Student: How does a binder grip a mostly helical surface where small side chains sit among long, charged ones of both signs? The target is a bacterial DUF3253 domain-containing protein: MKPAESTIRATIASLLKERGLGKTICPSEVARAIAGDTRRDWEPWMQQVRDTAAAMADEGSLQVTQRGHAVNAATAKGPIRLRLR

The starting nanobody, numbered sequentially along its chain, is: QVQLVESGGGLVQAGGSLRLSCAASGFTDPIFSIYWYRQAPGKEREWVAAIIVPIDKLRYADSVKGRFTISRDNAKNTVYLQMNSLKPEDTAVYYCNVFVMTRSGQLIDYWGQGTQVTVSA

Computed backbone of the complex, before any changes:
């Protein structure tokens, strides 16, 4: 597992645990937790977060939805929601 | 076998300080995060401080920012919560929590048994 991927996995899972069972987060919350609240710092993380979320969904640990429908986090356009499965 | 043992709780006057410790042992899986949670009587358990382990990022709930500090000593496998400027509303059982992913991809929370903190007016 690459260092950035390990970091993103830990952050996704930890933020969802903070939020509570059955609740969701978006990729930008993960990026901001990693890189801080300045858009220039967190925005470059967004695609890596989406790619990692897609991998976690393929492994069965995460659900990724858009407007209530399952989507591929890596390729979906627009806002998505992440939830622990 | 995994063990988490909290200590350092007690009775303290408002404005006082306490340092909680959480001794961790038996972990073989990568640790994602370490949290301190608390639960006051009649309330839901809430997180107060966290370490996101791979980046050593510290996080705090708004209610404790500037007063509480989470830290760890990797050589001792111990996590600390330094609590300063304590208020009666900080009265709760404080829990250490370690969050891991197993090699099979399963997400697991480990919880200690808790330590009581009571802050008198």
């Amino acid at each position: 597992m690459k260092p950035a991927e390990s970091t993103i996995r830990a952050t996704i899972a930890s933020l969802l645990k903070e939020r509570g069972l059955g609740k969701t987060i978006c990729p930008s919350e993960v990026a901001r937790a990693i890189a801080g609240d300045t858009r220039r710092d967190w925005e470059p993380w967004m695609q890596q977060v989406r790619d990692t979320a897609a991998a976690m969904a393929d492994e069965g640990s995460l659900q990724v939805t858009q407007r209530g429908h399952a989507v591929n986090a890596a390729t979906a356009k627009g806002p998505i929601r992440l939830r622990l499965r | 076998q995994v063990q988490l043992v909290e200590s350092g709780g007690g009775l303290v006057q408002a404005g006082g300080s306490l340092r909680l410790s959480c001794a961790a042992s038996g972990f073989t899986d990568p640790i994602f995060s370490i949290y301190w949670y608390r639960q006051a009587p009649g309330k839901e358990r809430e997180w107060v401080a966290a370490i996101i382990v791979p980046i050593d990022k510290l996080r705090y709930a708004d209610s404790v920012k500037g007063r509480f500090t989470i830290s760890r000593d990797n050589a001792k496998n111990t996590v600390y919560l330094q609590m300063n400027s304590l208020k009666p509303e900080d009265t709760a059982v404080y829990y250490c929590n370690v969050f891991v992913m197993t090699r099979s991809g399963q997400l697991i929370d480990y919880w200690g048994q808790g330590t009581q903190v009571t802050v008198s007016a």

Tutor: It has to cover target Ala10, Ala13 and Ser14 while accommodating the charges of Arg9, Lys17 and Glu18. Every structure and outcome here is computed, with no experiment behind it. Each step edits the template, the best design so far.

Student: True or false: with G105Y, predicted binding falls below that of the start.

Tutor: False; it improves. Gly105 in CDR3 only grazes target Ser61, whereas tyrosine lies against Met1, Arg9 and Glu59, probably covering the nonpolar stretches of these long side chains. This becomes the template.

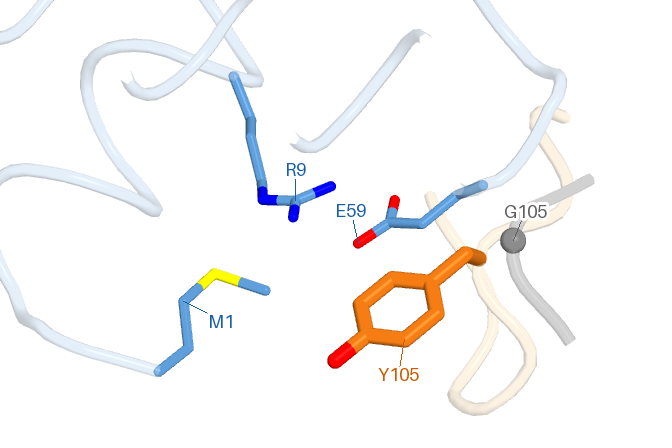
G105Y beside target Met1, Arg9 and Glu59, with the old side chain gray, the new orange and target residues blue. In every panel, a dashed line is a polar contact in that particular model; the discussion ignores those that don't recur across predictions.

Student: How would you characterise Y105F?

Tutor: Neutral: predicted binding is about unaltered. Phenylalanine loses target Met1 but keeps Arg9 and Glu59, suggesting that the ring matters more than the hydroxyl. Tyrosine stays.

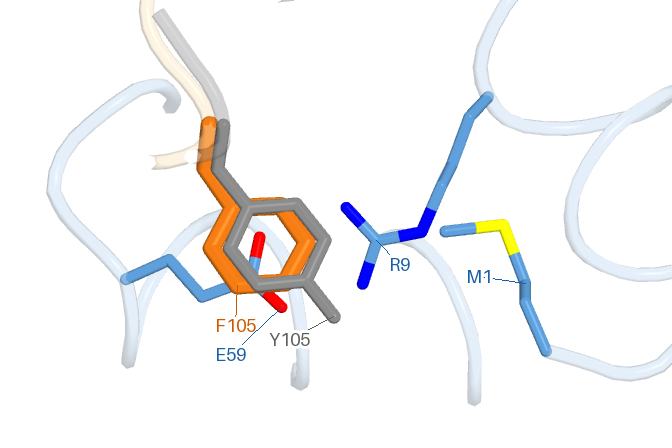
Y105F with target Met1, Arg9 and Glu59.

Student: What is the predicted effect of S33R?

Tutor: Negative, strongly so. Ser33 in CDR1 hydrogen-bonds to target Ser14. With arginine, no reliable bound arrangement emerges, perhaps because so long a side chain cannot fit against the helix.

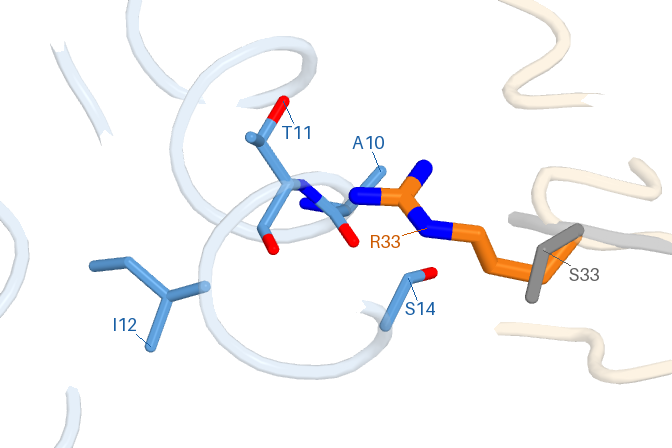
S33R laid onto the earlier design's pose, near target Ala10, Thr11 and Ser14.

Student: Does Y35G represent an improvement?

Tutor: Yes, a large predicted improvement, and we keep it. Tyr35 in CDR1 hydrogen-bonds to target Glu18 and the Ser14 backbone, and leans on Lys17 and Glu18. Glycine makes no lasting contact, and binder Ser33 loses its hydrogen bond too, although binder Asp109 now packs against Lys17. These contacts hardly explain the gain; possibly the ring crowds the helix.

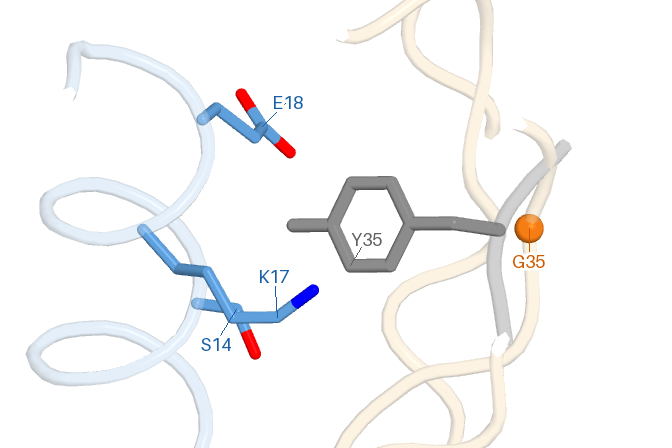
Y35G with target Ser14, Lys17 and Glu18.

Student: Would D109T outcompete the template?

Tutor: No, it is predicted to lose. Asp109 in CDR3 forms a salt bridge with target Lys17. Threonine still touches the lysine but has no charge, and a new hydrogen bond from binder Tyr37 to the Lys17 backbone apparently cannot compensate.

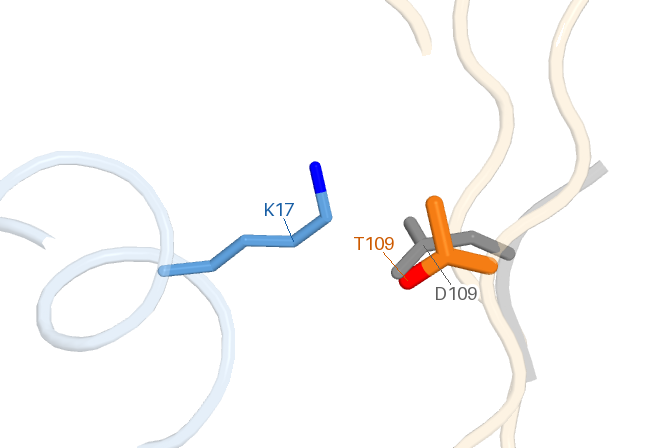
D109T beside target Lys17.

Student: True or false: with I55M+Y105W, predicted binding is weaker than the template's.

Tutor: True, much weaker. Met55 in CDR2 keeps target Ile34 and adds Thr7. Trp105 retains Arg9 but trades Glu59 for Met1, Glu5 and Ser6. Binder Phe32 meanwhile shifts from Arg9 and Ala13 to Thr11 and Ser14. The added bulk may unseat the binder, but neither edit can be blamed alone.

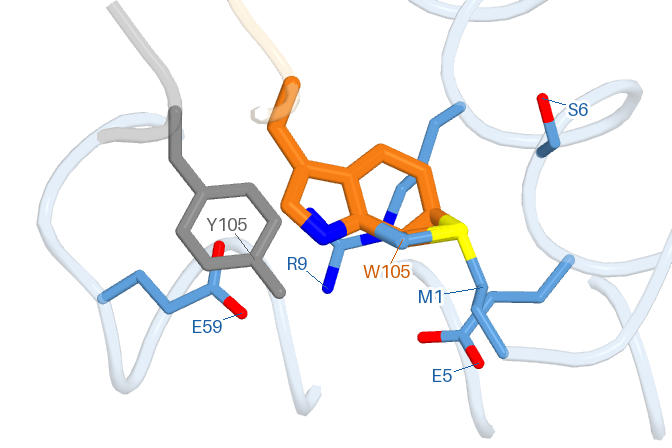
Y105W with target Met1, Glu5, Ser6, Arg9 and Glu59.

Student: How would you describe the effect of Y105D?

Tutor: Unfavourable: predicted binding suffers. The ring's packing on target Arg9 and Glu59 disappears, and aspartate brings a negative charge close to Glu59. Binder Met101 also leaves Arg9. Lost packing and repulsion probably both contribute.

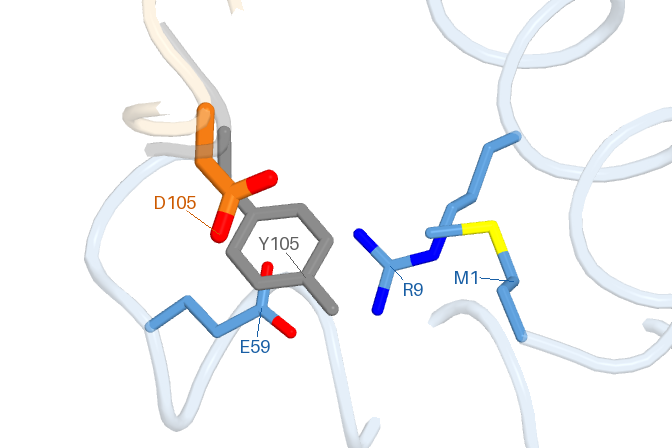
Y105D with target Met1, Arg9 and Glu59.

Student: And F32R?

Tutor: Negative, by a wide predicted margin. Phe32 in CDR1 spans target Arg9, Ala10 and Ala13. Arginine keeps only Ala10 and hydrogen-bonds to Ser6, while binder Pro54, Phe99 and Tyr105 each lose a contact. The exposed alanine methyls seem to suit a flat, nonpolar ring better than a charge.

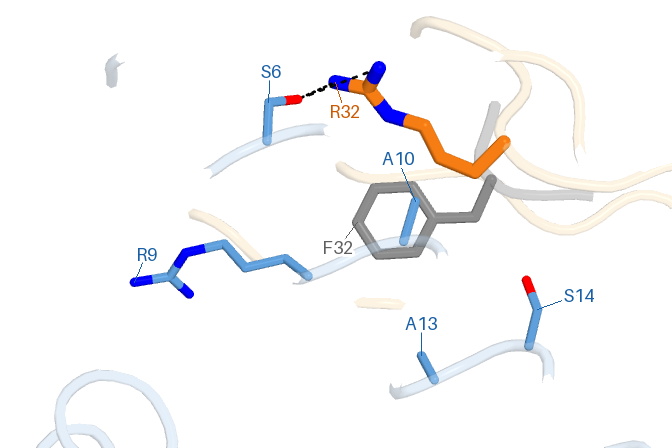
F32R with target Ser6, Arg9, Ala10 and Ala13.

Student: Is K57L an improvement?

Tutor: No; predicted binding is neither better nor worse. Lys57 in CDR2 merely brushes target Ala33 and Ile34, while leucine settles against Ala33. Binder Ile52 and Ile55 gain contacts, but Tyr105 loses Arg9, so the changes may cancel. Lysine stays.

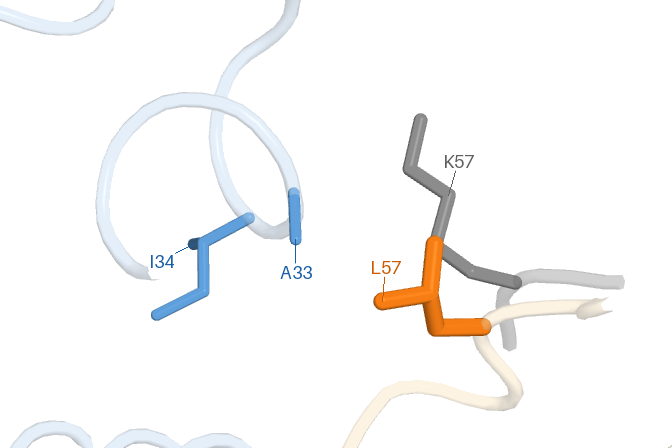
K57L near target Ala33 and Ile34.

Student: Would F32G+F99Y outcompete the template?

Tutor: No, it is expected to lose badly. Gly32 gives up the ring's packing and only skims target Ala10 and Ser14. In CDR3, Tyr99 keeps phenylalanine's contacts with Ala13 and Lys17 but loses Ser14. The missing ring is the likelier cause, though this pair cannot establish that.

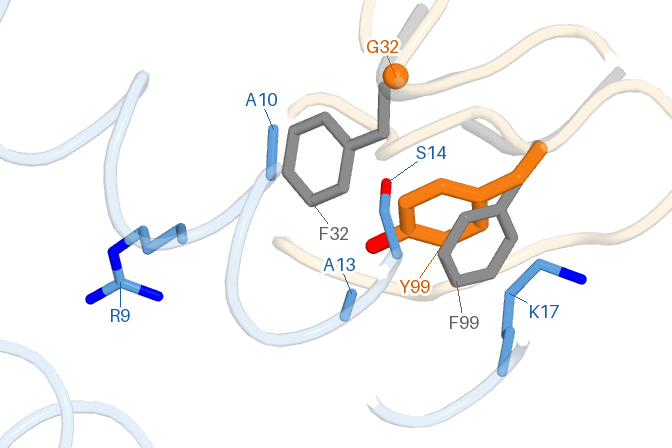
F32G+F99Y with target Arg9, Ala10, Ala13, Ser14 and Lys17.

Student: True or false: with I52V, predicted binding no longer matches the template's.

Tutor: True, it is far weaker. Both isoleucine and valine at this CDR2 position rest on target Ser14, so the contacts offer no explanation. Losing one carbon may loosen a snug fit.

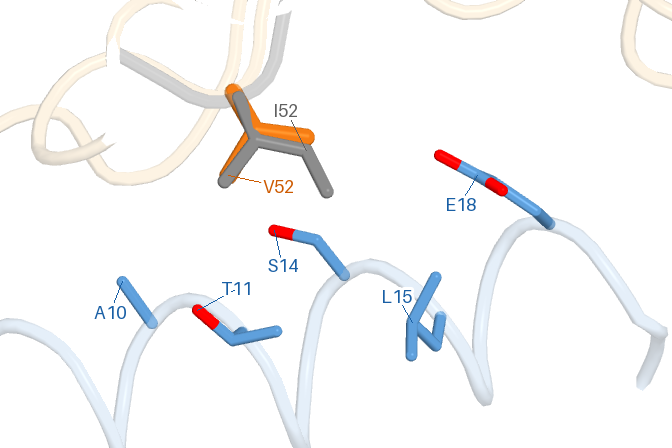
I52V with target Ala10, Thr11, Ser14 and Leu15.

Student: What effect does S33G+Y105S have?

Tutor: An unfavourable one: predicted binding drops. Gly33 loses serine's faint touch on the target. Ser105 hydrogen-bonds to target Glu59 but no longer covers Arg9. Binder Phe32 also loses Ala13, and Tyr37 its hydrogen bond to Lys17. Either edit could be responsible.

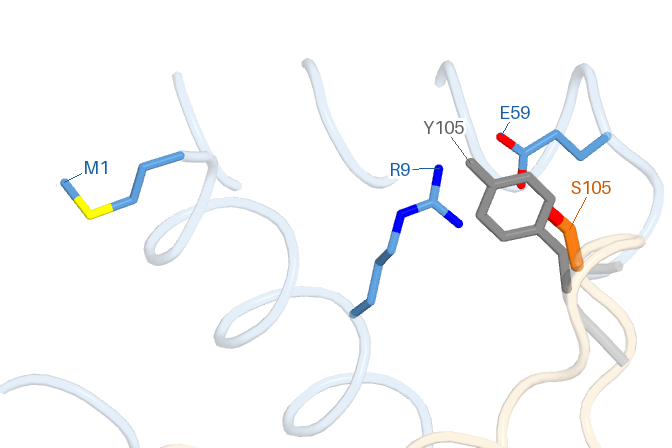
Y105S with target Met1, Arg9 and Glu59.

Student: What does P30E+M101E do?

Tutor: Positive: predicted binding improves, and both edits join the template. Pro30 in CDR1 has no stable contact, while glutamate hydrogen-bonds to target Ser6. In CDR3, Glu101 replaces methionine's packing on Arg9 with a salt bridge, despite lying near target Glu59. Both new bonds could help, and the credit cannot be divided.

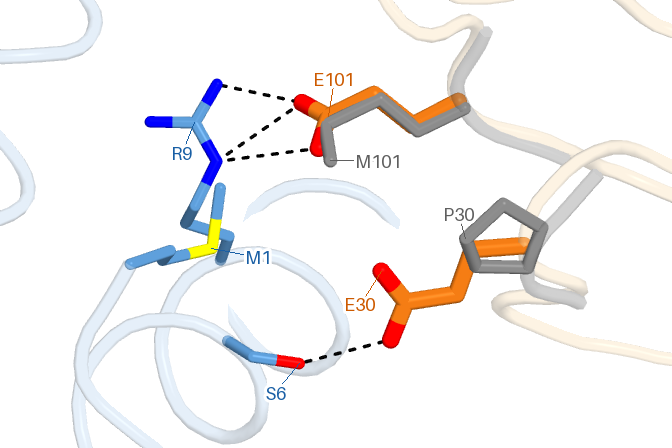
P30E+M101E with target Met1, Ser6 and Arg9.

Student: Does S33Y improve on that template?

Tutor: No, it is a large predicted regression. Serine now only grazes target Ser14, whereas tyrosine presses on Ser14, Lys17 and Glu18. Binder Phe99 loses Ser14, and Asp109 its packing on Lys17. As with arginine here, bulk seems to get in the way. Tyr35 touched those same target residues, which hints that this area needs room.

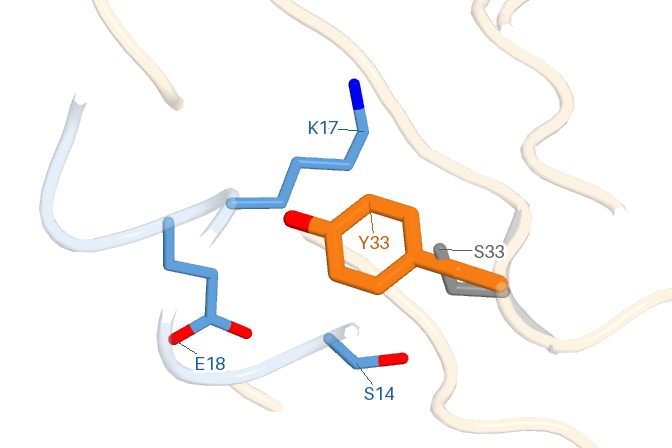
S33Y with target Ser14, Lys17 and Glu18.

Student: Would R59G+F99Q beat the template?

Tutor: No, it is predicted to lose heavily. Binder Arg59 in CDR2 lies against target Leu15 and forms a salt bridge with Glu18, while Phe99 covers Ala13, Ser14 and Lys17. Without that charge and ring, no dependable complex is modelled, and either loss might suffice.

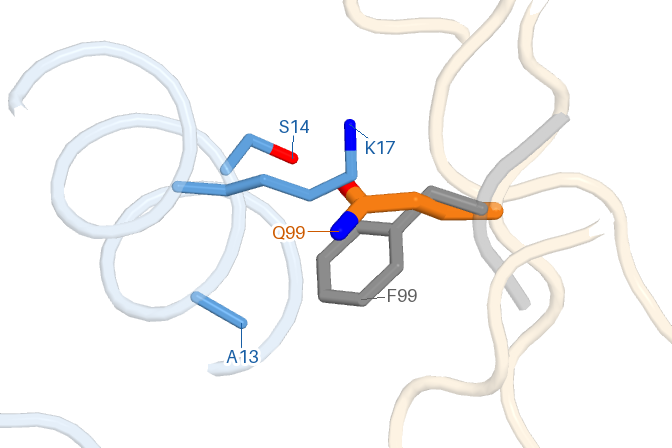
F99Q laid onto the earlier design's pose, near target Ala13, Ser14 and Lys17.

Student: True or false: with F32L+Y105G, predicted binding falls short of the template's.

Tutor: True, far short. Leu32 keeps only target Ala10 of phenylalanine's three partners, and Gly105 gives up packing on Met1, Arg9 and Glu59. Two rings leave Arg9 together, so this does not show how leucine alone would fare.

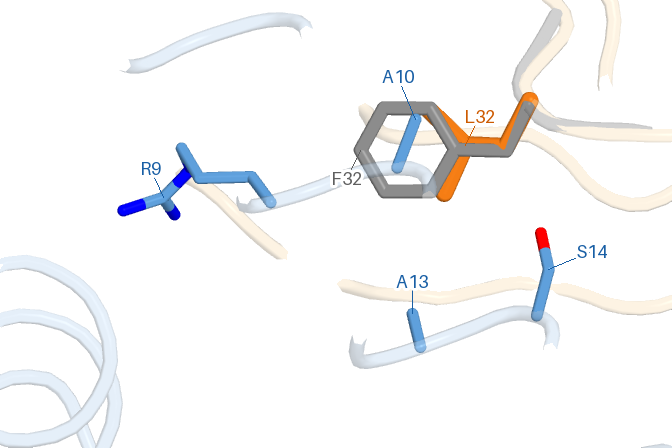
F32L with target Arg9, Ala10, Ala13 and Ser14.

Student: How would you characterise R59K+F99Y?

Tutor: Neutral: predicted binding is about the same, so the template stands. Lys59 preserves the contact with target Leu15 and the salt bridge with Glu18, and Tyr99 still covers Ala13, Ser14 and Lys17. Keeping the charge and ring appears sufficient, which also points towards F32G as the trouble in the earlier pair.

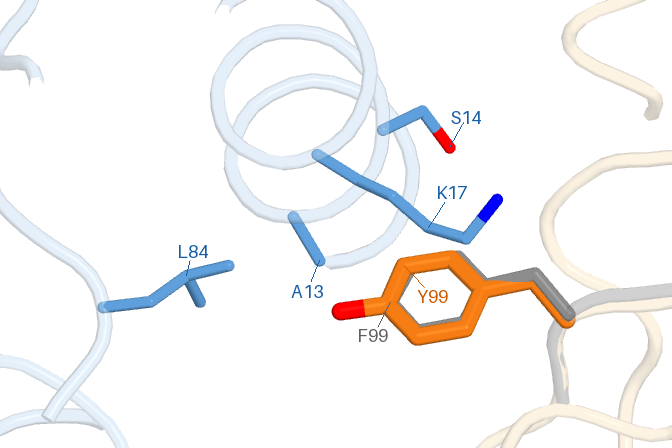
F99Y with target Ala13, Ser14, Lys17 and Leu84.

Student: Which design comes out best overall?

Tutor: The one carrying P30E+Y35G+M101E+G105Y, with a confidently modelled interface and far better predicted binding than the start. Its sequence is: QVQLVESGGGLVQAGGSLRLSCAASGFTDEIFSIGWYRQAPGKEREWVAAIIVPIDKLRYADSVKGRFTISRDNAKNTVYLQMNSLKPEDTAVYYCNVFVETRSYQLIDYWGQGTQVTVSA

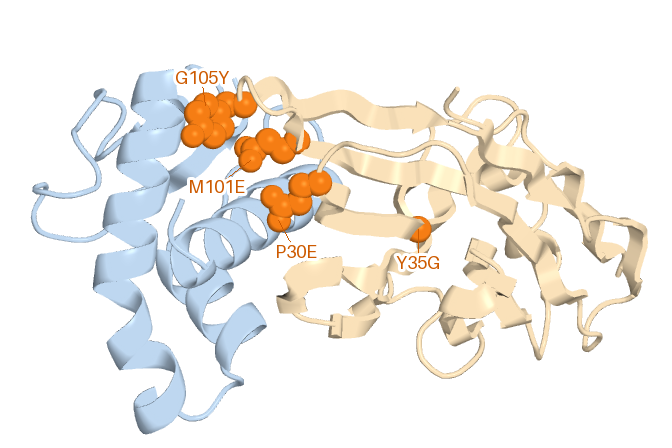
The final complex, with the target pale blue, the binder pale orange and side chains that differ from the start as orange spheres.

Student: So what does this target want from a binder?

Tutor: The predictions favour aromatic rings over the small helix residues and the stems of the charged ones: binder Phe32 on target Arg9, Ala10 and Ala13, phenylalanine or tyrosine at 99 on Ala13, Ser14 and Lys17, and either ring at 105 on Arg9 and Glu59. Binder Ile52 is preferred against target Ser14.

They also favour matched charges: binder Asp109 for target Lys17, arginine or lysine at binder position 59 for Glu18, and, as a pair, binder Glu30 and Glu101 for Ser6 and Arg9. Binder positions 33 and 35 do best small, with serine and glycine. The predictions disfavour bulk there, arginine at 32, aspartate at 105, valine at 52 and losing the charge at 109.